Mutations in a nanobody modelled against the ATP synthase delta subunit

A glutamate projecting from a helix, close to a patch of valine, leucine and isoleucine side chains, marked the site on the ATP synthase delta subunit of a Holophagales bacterium. The binder was a 121-residue nanobody. All structures and outcomes below were computed, so they are plausible predictions that no experiment has checked.

Target sequence: MIYRYARPYAQALMGAAGSLEVAQATRDELTAFAEAMRVVPRLGRMASNPGVPPATKRAVVDEIAGMQGAGALAQRMLRLLLDNYRLVHLPAILEAIDELLDRAHGVVSATVTAAEELDEEQRARLERALEQLSGAEVRLEARVDPSLIGGFVAQFGSYRYDASVRGQLAVLESRLTTESATAAAEA

Starting nanobody sequence: QVQLQESGGGLVQPGGSLRLSCAASGRDFRIILMSWFRQAPGKEREFVAVALKTEAFNFYADSVQGRFTVSRDDAKNTVYLQMNSLKPEDTAVYYCAILVVDGSGIATVYWGQGTQVTVSA

Folding the sequences together gives this model.
Amino acid sequence: MIYRYARPYAQALMGAAGSLEVAQATRDELTAFAEAMRVVPRLGRMASNPGVPPATKRAVVDEIAGMQGAGALAQRMLRLLLDNYRLVHLPAILEAIDELLDRAHGVVSATVTAAEELDEEQRARLERALEQLSGAEVRLEARVDPSLIGGFVAQFGSYRYDASVRGQLAVLESRLTTESATAAAEA
Amino acid sequence: QVQLQESGGGLVQPGGSLRLSCAASGRDFRIILMSWFRQAPGKEREFVAVALKTEAFNFYADSVQGRFTVSRDDAKNTVYLQMNSLKPEDTAVYYCAILVVDGSGIATVYWGQGTQVTVSA
């Protein structure tokens, strides 16, 4: 449900920005506001509280945005989110914006779910392997799911690679050379 | 880079008062939020108060509402916490937390080193 609403807002931002430079600047300004809500979670609770008058909510949001020097597009986006009760979802919206910006810059996101936490060496090796295979800069997000028992599952662009139980980076390399939008897991 | 200087902590009897201050210094930053947190032994750090530009919009934790007052002096880049009617439960290390935006638009949270407040019978 959350990302169902996040992508339309991100797409609206990208369209309204008119350039990658403006979109990036606006994204950074929205991130600063999200950081304010992270430091003071009561801001998000105030925004979602129907007992707070709408004018008060707007005044608080406008004050914070003004103090950080947010540009007009960021301020309009914050108002739109506030009025639609989506301000608490700003972190998810920023993730969607980052995906669109990454795509425009040729950066590819990879999600790796492993049975155990990846150490720094394992993470670095996987990032290098994925970058070599894709020819693109890779942003790796790691997750832990003990139900995999061993190994990992990687989601990389349009590819999915399941190396659970017997994970090997060499198998991941060979699968990334196919044109198929979805690759079946192999044993 | 932003540097924070906290002061005003100490030992006080129940019912007493203390005033904490936290001054921010450095170059090329704008302060967005000036806030106070506290951490009692064995507990997670908890929010105490945040100062917004409009005083009527300041937020307080329920446990301190009516007893603590937060304020800010933007000319001095300083936030204050006036603590009245102190209770033993208020014993904690108090941290100043300041959210800033630098000239490149990057938002960063700076934390003070903390100041001890002890309320003992």

Residues are numbered sequentially along each chain, not by an antibody scheme. In the starting model, the binder's CDR2 lay against target A59 to M67, including the glutamate, E63, and reached L43 and M46. CDR1 met target A36 and Q68, CDR3 met A32 to V39, and the framework met V39, V40 and R42. Every mutation was in the binder, and each trial was compared with the parent sequence, the best design up to that point.

Trial 1 introduced T54G in CDR2 and scored below the parent sequence. The threonine had hydrogen-bonded to target E63 through both its backbone and its side chain, whereas the variant could not be placed reliably on the target. Glycine lacks the hydroxyl and makes a loop more flexible, and either change could have loosened the hold on the carboxylate.

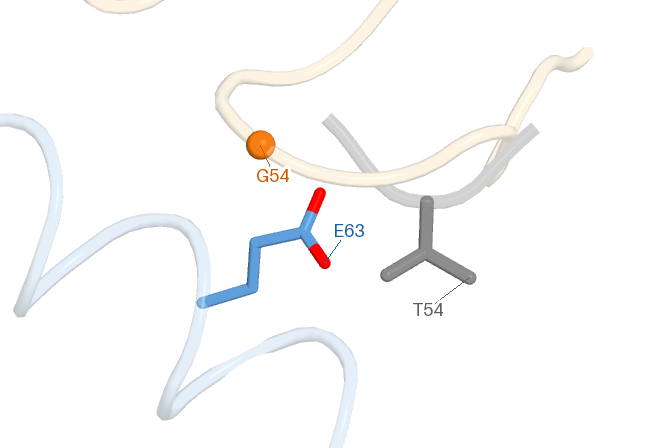
T54G overlaid on the parent pose near target E63, with the old side chain in gray, the new residue in orange and target residues in blue. Only one of the repeated predictions is pictured each time, with dashes for its possible hydrogen bonds; the discussion ignores those that don't recur across predictions.

In trial 2, the CDR1 mutation I31V scored about level with the parent sequence and was not kept. Isoleucine had only grazed target M67, and valine made no consistent contact, so there was probably little to lose.

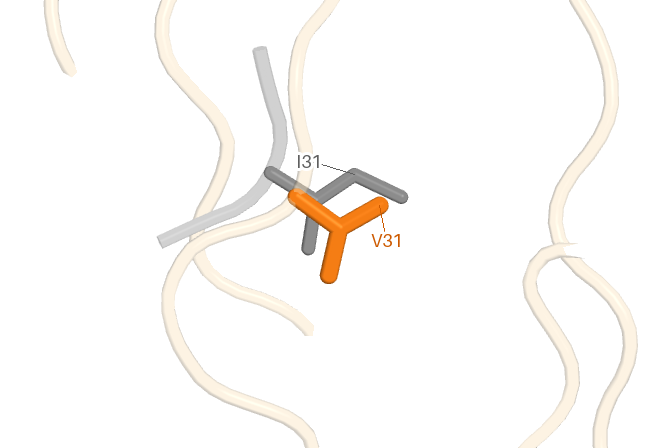
I31V, with no target residue near enough to be drawn.

F59A, in trial 3, scored below the parent sequence. This CDR2 phenylalanine had rested on target L43 and M46, and without it the model found no dependable binding arrangement. A methyl group was presumably too small to cover those nonpolar side chains.

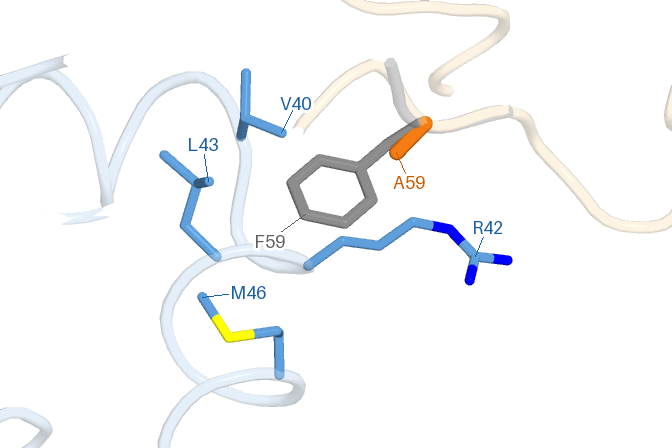
F59A overlaid on the parent pose near target V40, R42, L43 and M46.

Trial 4 tested L52Q, also in CDR2, and its score fell below that of the parent sequence. Leucine had packed against target I64, while the variant's position was uncertain. Glutamine is similar in size, but its amide needs hydrogen-bond partners that an isoleucine side chain cannot supply, which may explain the drop.

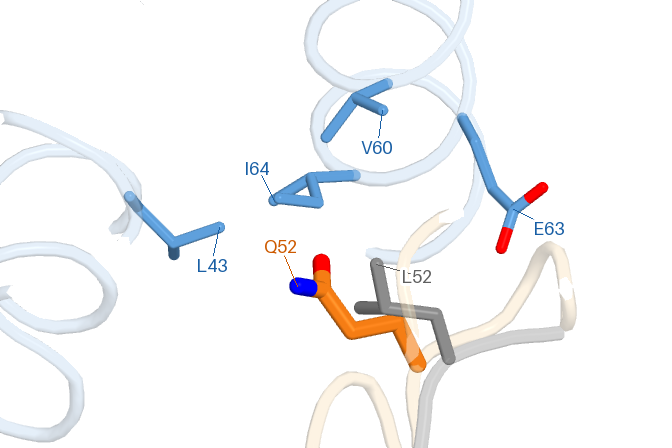
L52Q overlaid on the parent pose near target L43, V60, E63 and I64.

With F57S, trial 5 came in below the parent sequence. The CDR2 ring had lain across target A59, V60 and E63, about one turn of helix, and no convincing complex emerged with serine. A small polar residue would be expected to leave that surface exposed.

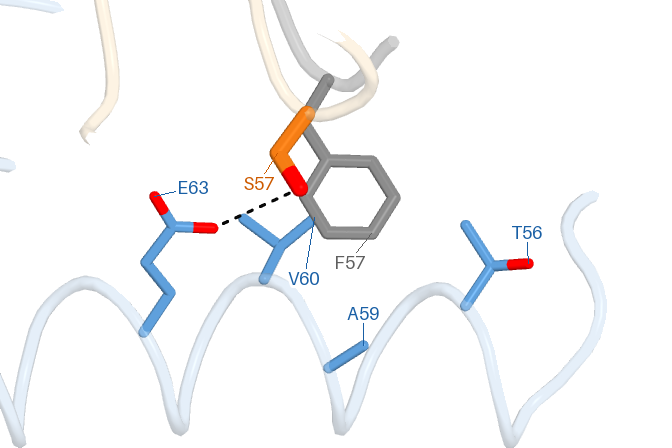
F57S beside target T56, A59, V60 and E63.

Trial 6 made L33F in CDR1 and scored below the parent sequence. Leucine had sat against target A36, but the phenylalanine variant did not dock with any certainty. Alanine lets a partner approach the helix closely, and the larger, rigid ring may not have fitted the space.

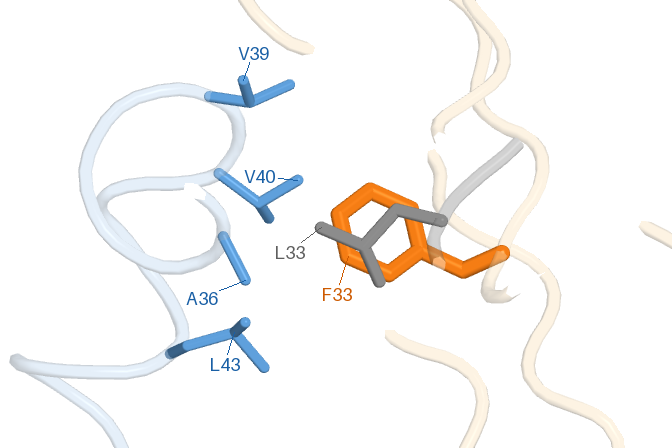
L33F beside target A36, V39, V40 and L43.

For I32V, in trial 7, the score was essentially unchanged, and the parent sequence was retained. This CDR1 isoleucine had packed against target Q68, and valine met both M67 and Q68. Either branched side chain appeared adequate here.

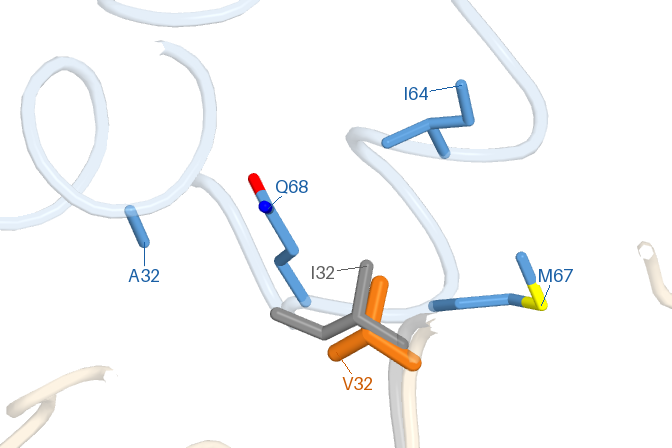
I32V beside target A32, I64, M67 and Q68.

Trial 8 combined L33F+T54S and scored below the parent sequence. With no reliable placement, neither the packing against target A36 nor the hydrogen bonding to E63 could be confirmed. Serine retains a hydroxyl, but L33F had already lowered the score alone, so the trial did not reveal whether serine could replace threonine.

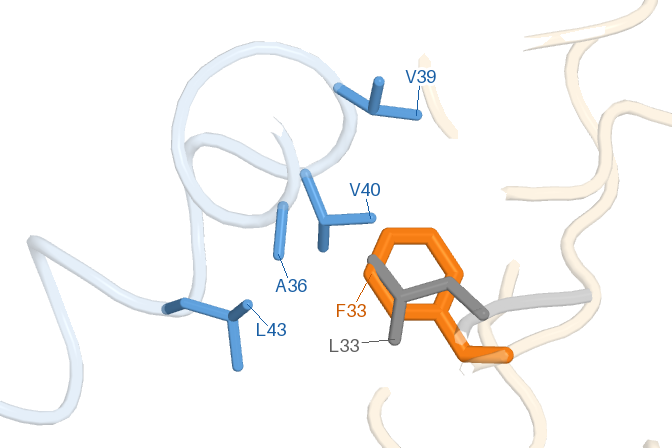
L33F, from the double mutant, beside target A36, V39, V40 and L43.

L99E in CDR3 put trial 9 below the parent sequence. Leucine had packed against target E35 and A36, and the variant's binding arrangement was unresolved. The mutation traded a nonpolar contact for a negative charge near target E35, so repulsion and the cost of burying a carboxylate were both plausible causes.

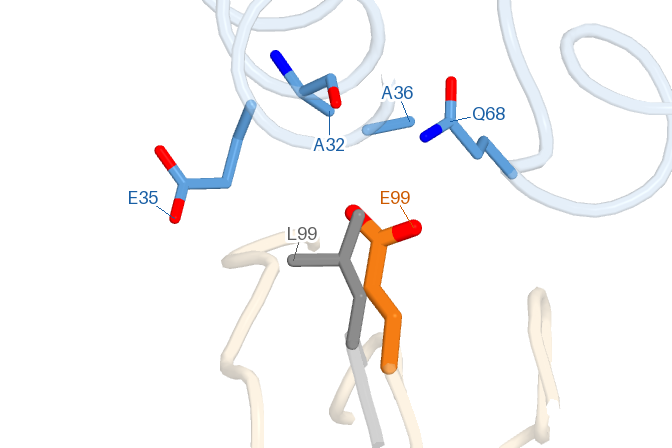
L99E beside target A32, E35, A36 and Q68.

Trial 10 introduced S35L at the end of CDR1 and scored far above the parent sequence, which it replaced. Serine had hardly reached target V39, whereas leucine packed against it. The longer, nonpolar side chain probably filled a gap beside the valine, outweighing the loss of contact between binder F47 and target V40.

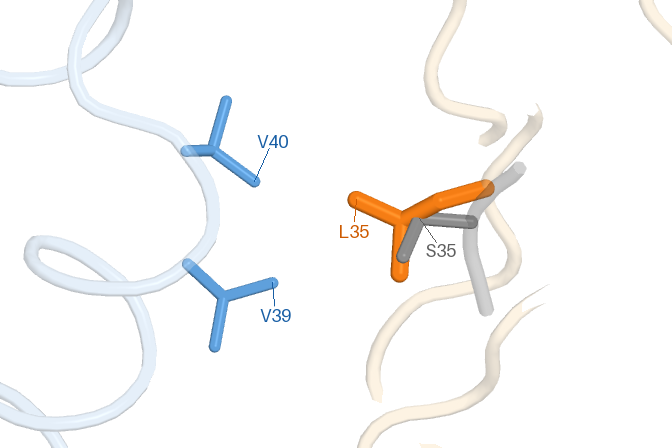
S35L beside target V39 and V40.

In trial 11, V50Y scored far below the parent sequence, which now carried S35L. This CDR2 valine had packed against target V40, and the tyrosine variant had no trustworthy placement. A bulky ring with a polar tip was probably hard to accommodate where two small nonpolar side chains had met.

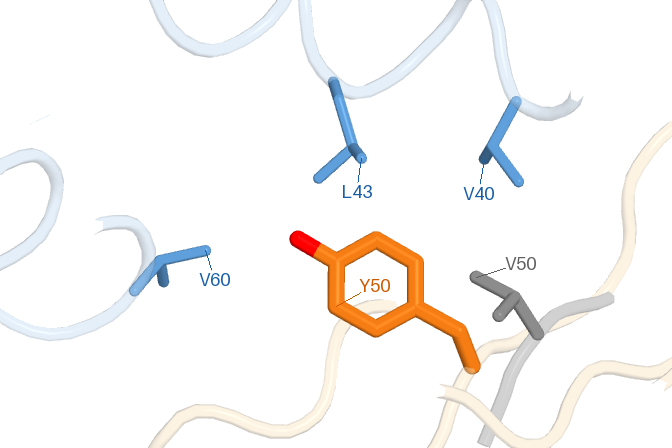
V50Y beside target V40, L43 and V60.

The CDR3 mutation V109L, in trial 12, scored above the parent sequence and was carried forward. In the S35L design, valine had only brushed target E35, R38 and V39. Leucine packed against V39, suggesting that its extra reach completed the nonpolar cover there. Elsewhere, binder F59 gained contact with target R42, and binder I32 lost contact with target M67.

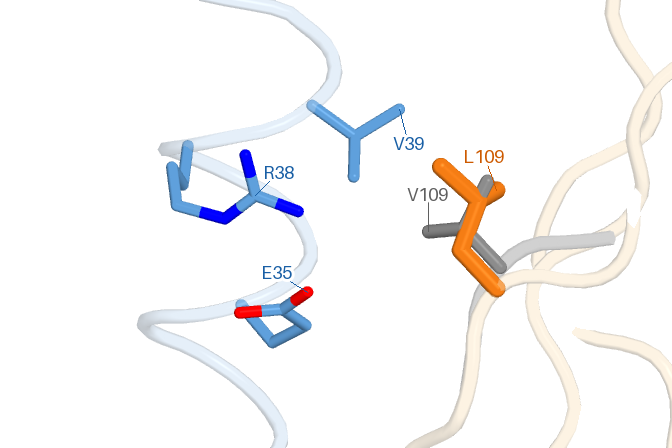
V109L beside target E35, R38 and V39.

Trial 13 paired V101W+L109P in CDR3 and landed far below the parent sequence. Tryptophan kept the valine's contact with target Q68 and added D28 and A32, while proline gave up the packing on V39 and merely skimmed E35, R38 and V39. Binder L33 gained contact with target I64, and binder F47 replaced F59 against target R42. Poorer cover of V39, a backbone distorted by proline or crowding by tryptophan could each have contributed, but the two mutations were not tested separately.

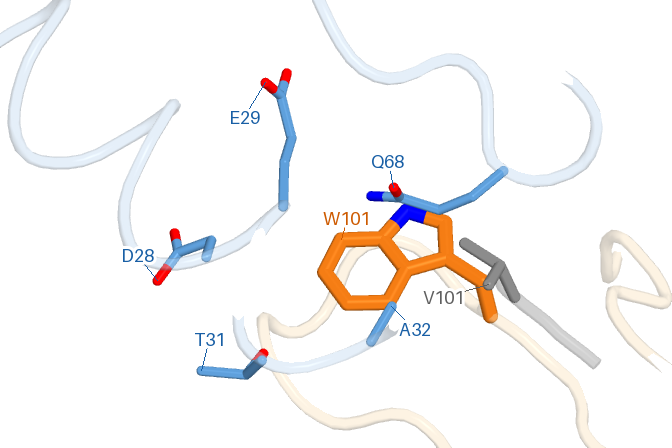
V101W, from the double mutant, beside target D28, E29, T31, A32 and Q68.

The reversion L35S, in trial 14, scored below the parent sequence, so leucine stayed. Serine again made only marginal contact with target V39. Binder L33 and F37 now packed against V39 and binder F47 regained target V40, while binder K53 lost target M67. The neighbours evidently did not compensate, supporting a role for L35 even with L109 present.

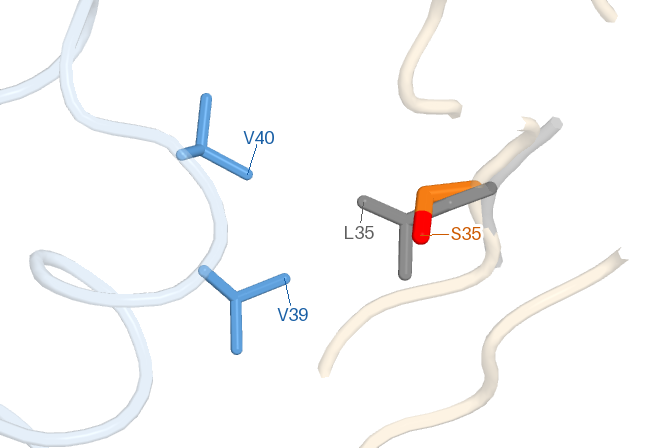
L35S beside target V39 and V40.

With F59M+G105S, trial 15 scored above the parent sequence, and both mutations were adopted. In CDR2, methionine kept the phenylalanine's contacts with target R42 and L43 but lost M46. In CDR3, serine packed against target D28, where glycine had only grazed D28 and A32. Binder F47 also gained contact with target R42. Unlike the alanine of trial 3, methionine was apparently long enough to cover target L43, although the gain could not be assigned to either mutation.

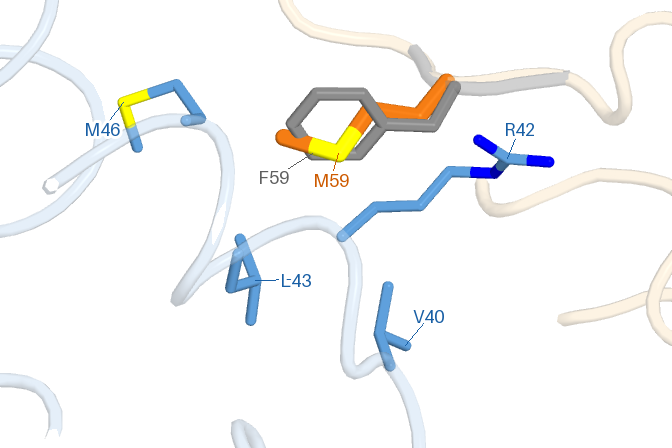
F59M, from the double mutant, beside target V40, R42, L43 and M46.

Trial 16 applied V50R+L99G and scored far below the parent sequence. Binder V50 had packed against target V40, and binder L99 against target E35 and A36, but the variant could not be positioned reliably. Arginine would bring bulk and charge to a nonpolar spot, and glycine would leave a void. Both ideas agreed with the earlier trials at these positions, although their shares could not be separated.

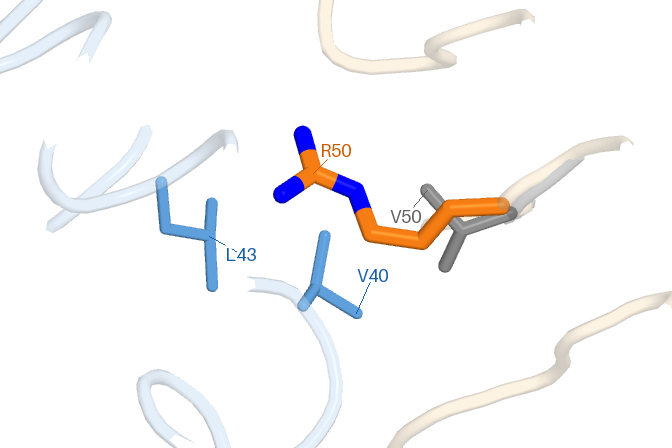
V50R, from the double mutant, overlaid on the parent pose near target V40 and L43.

The best design was that of trial 15, carrying S35L+F59M+G105S+V109L. It scored far above the starting nanobody, and its interface was predicted with confidence.

Final nanobody sequence: QVQLQESGGGLVQPGGSLRLSCAASGRDFRIILMLWFRQAPGKEREFVAVALKTEAFNMYADSVQGRFTVSRDDAKNTVYLQMNSLKPEDTAVYYCAILVVDGSSIATLYWGQGTQVTVSA

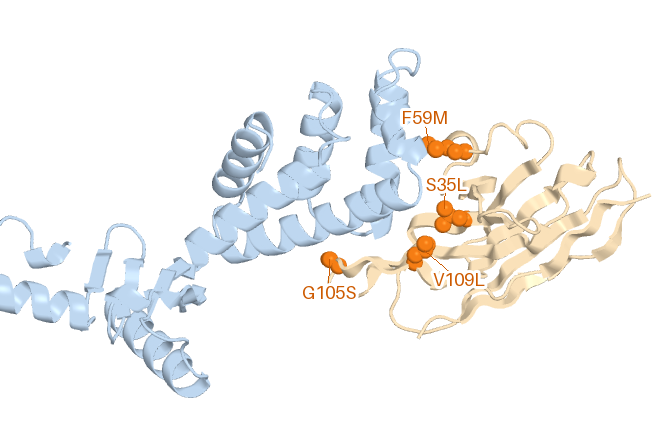
The final complex, with the target in pale blue, the binder in pale orange and the side chains that differ from the start as orange spheres.

Overall, the predictions favored close-fitting nonpolar side chains on the target's helical face. Target V39 was best served by leucines at binder positions 35 and 109. Target V40 suited the compact binder V50, target A36 suited binder L33 and L99, and target I64 suited binder L52. Target L43 called for a large nonpolar residue, methionine or phenylalanine, at binder position 59, and target A59 and V60 for a broad side chain such as binder F57.

Polar contacts bordered this core. The models favored keeping binder T54, which hydrogen-bonded to target E63 together with the backbone of binder K53. Hydrogen bonds from binder R30 to the target backbone at Q68, and from the backbone of binder Y60 to target R42, were present in both the starting and final designs but were not tested by mutation. Binder positions 31 and 32 tolerated valine. The predictions disfavored glycine at binder position 54, small residues at 35, 57 and 59, glutamine at 52, glutamate at 99 and aromatic bulk at 33 or 50.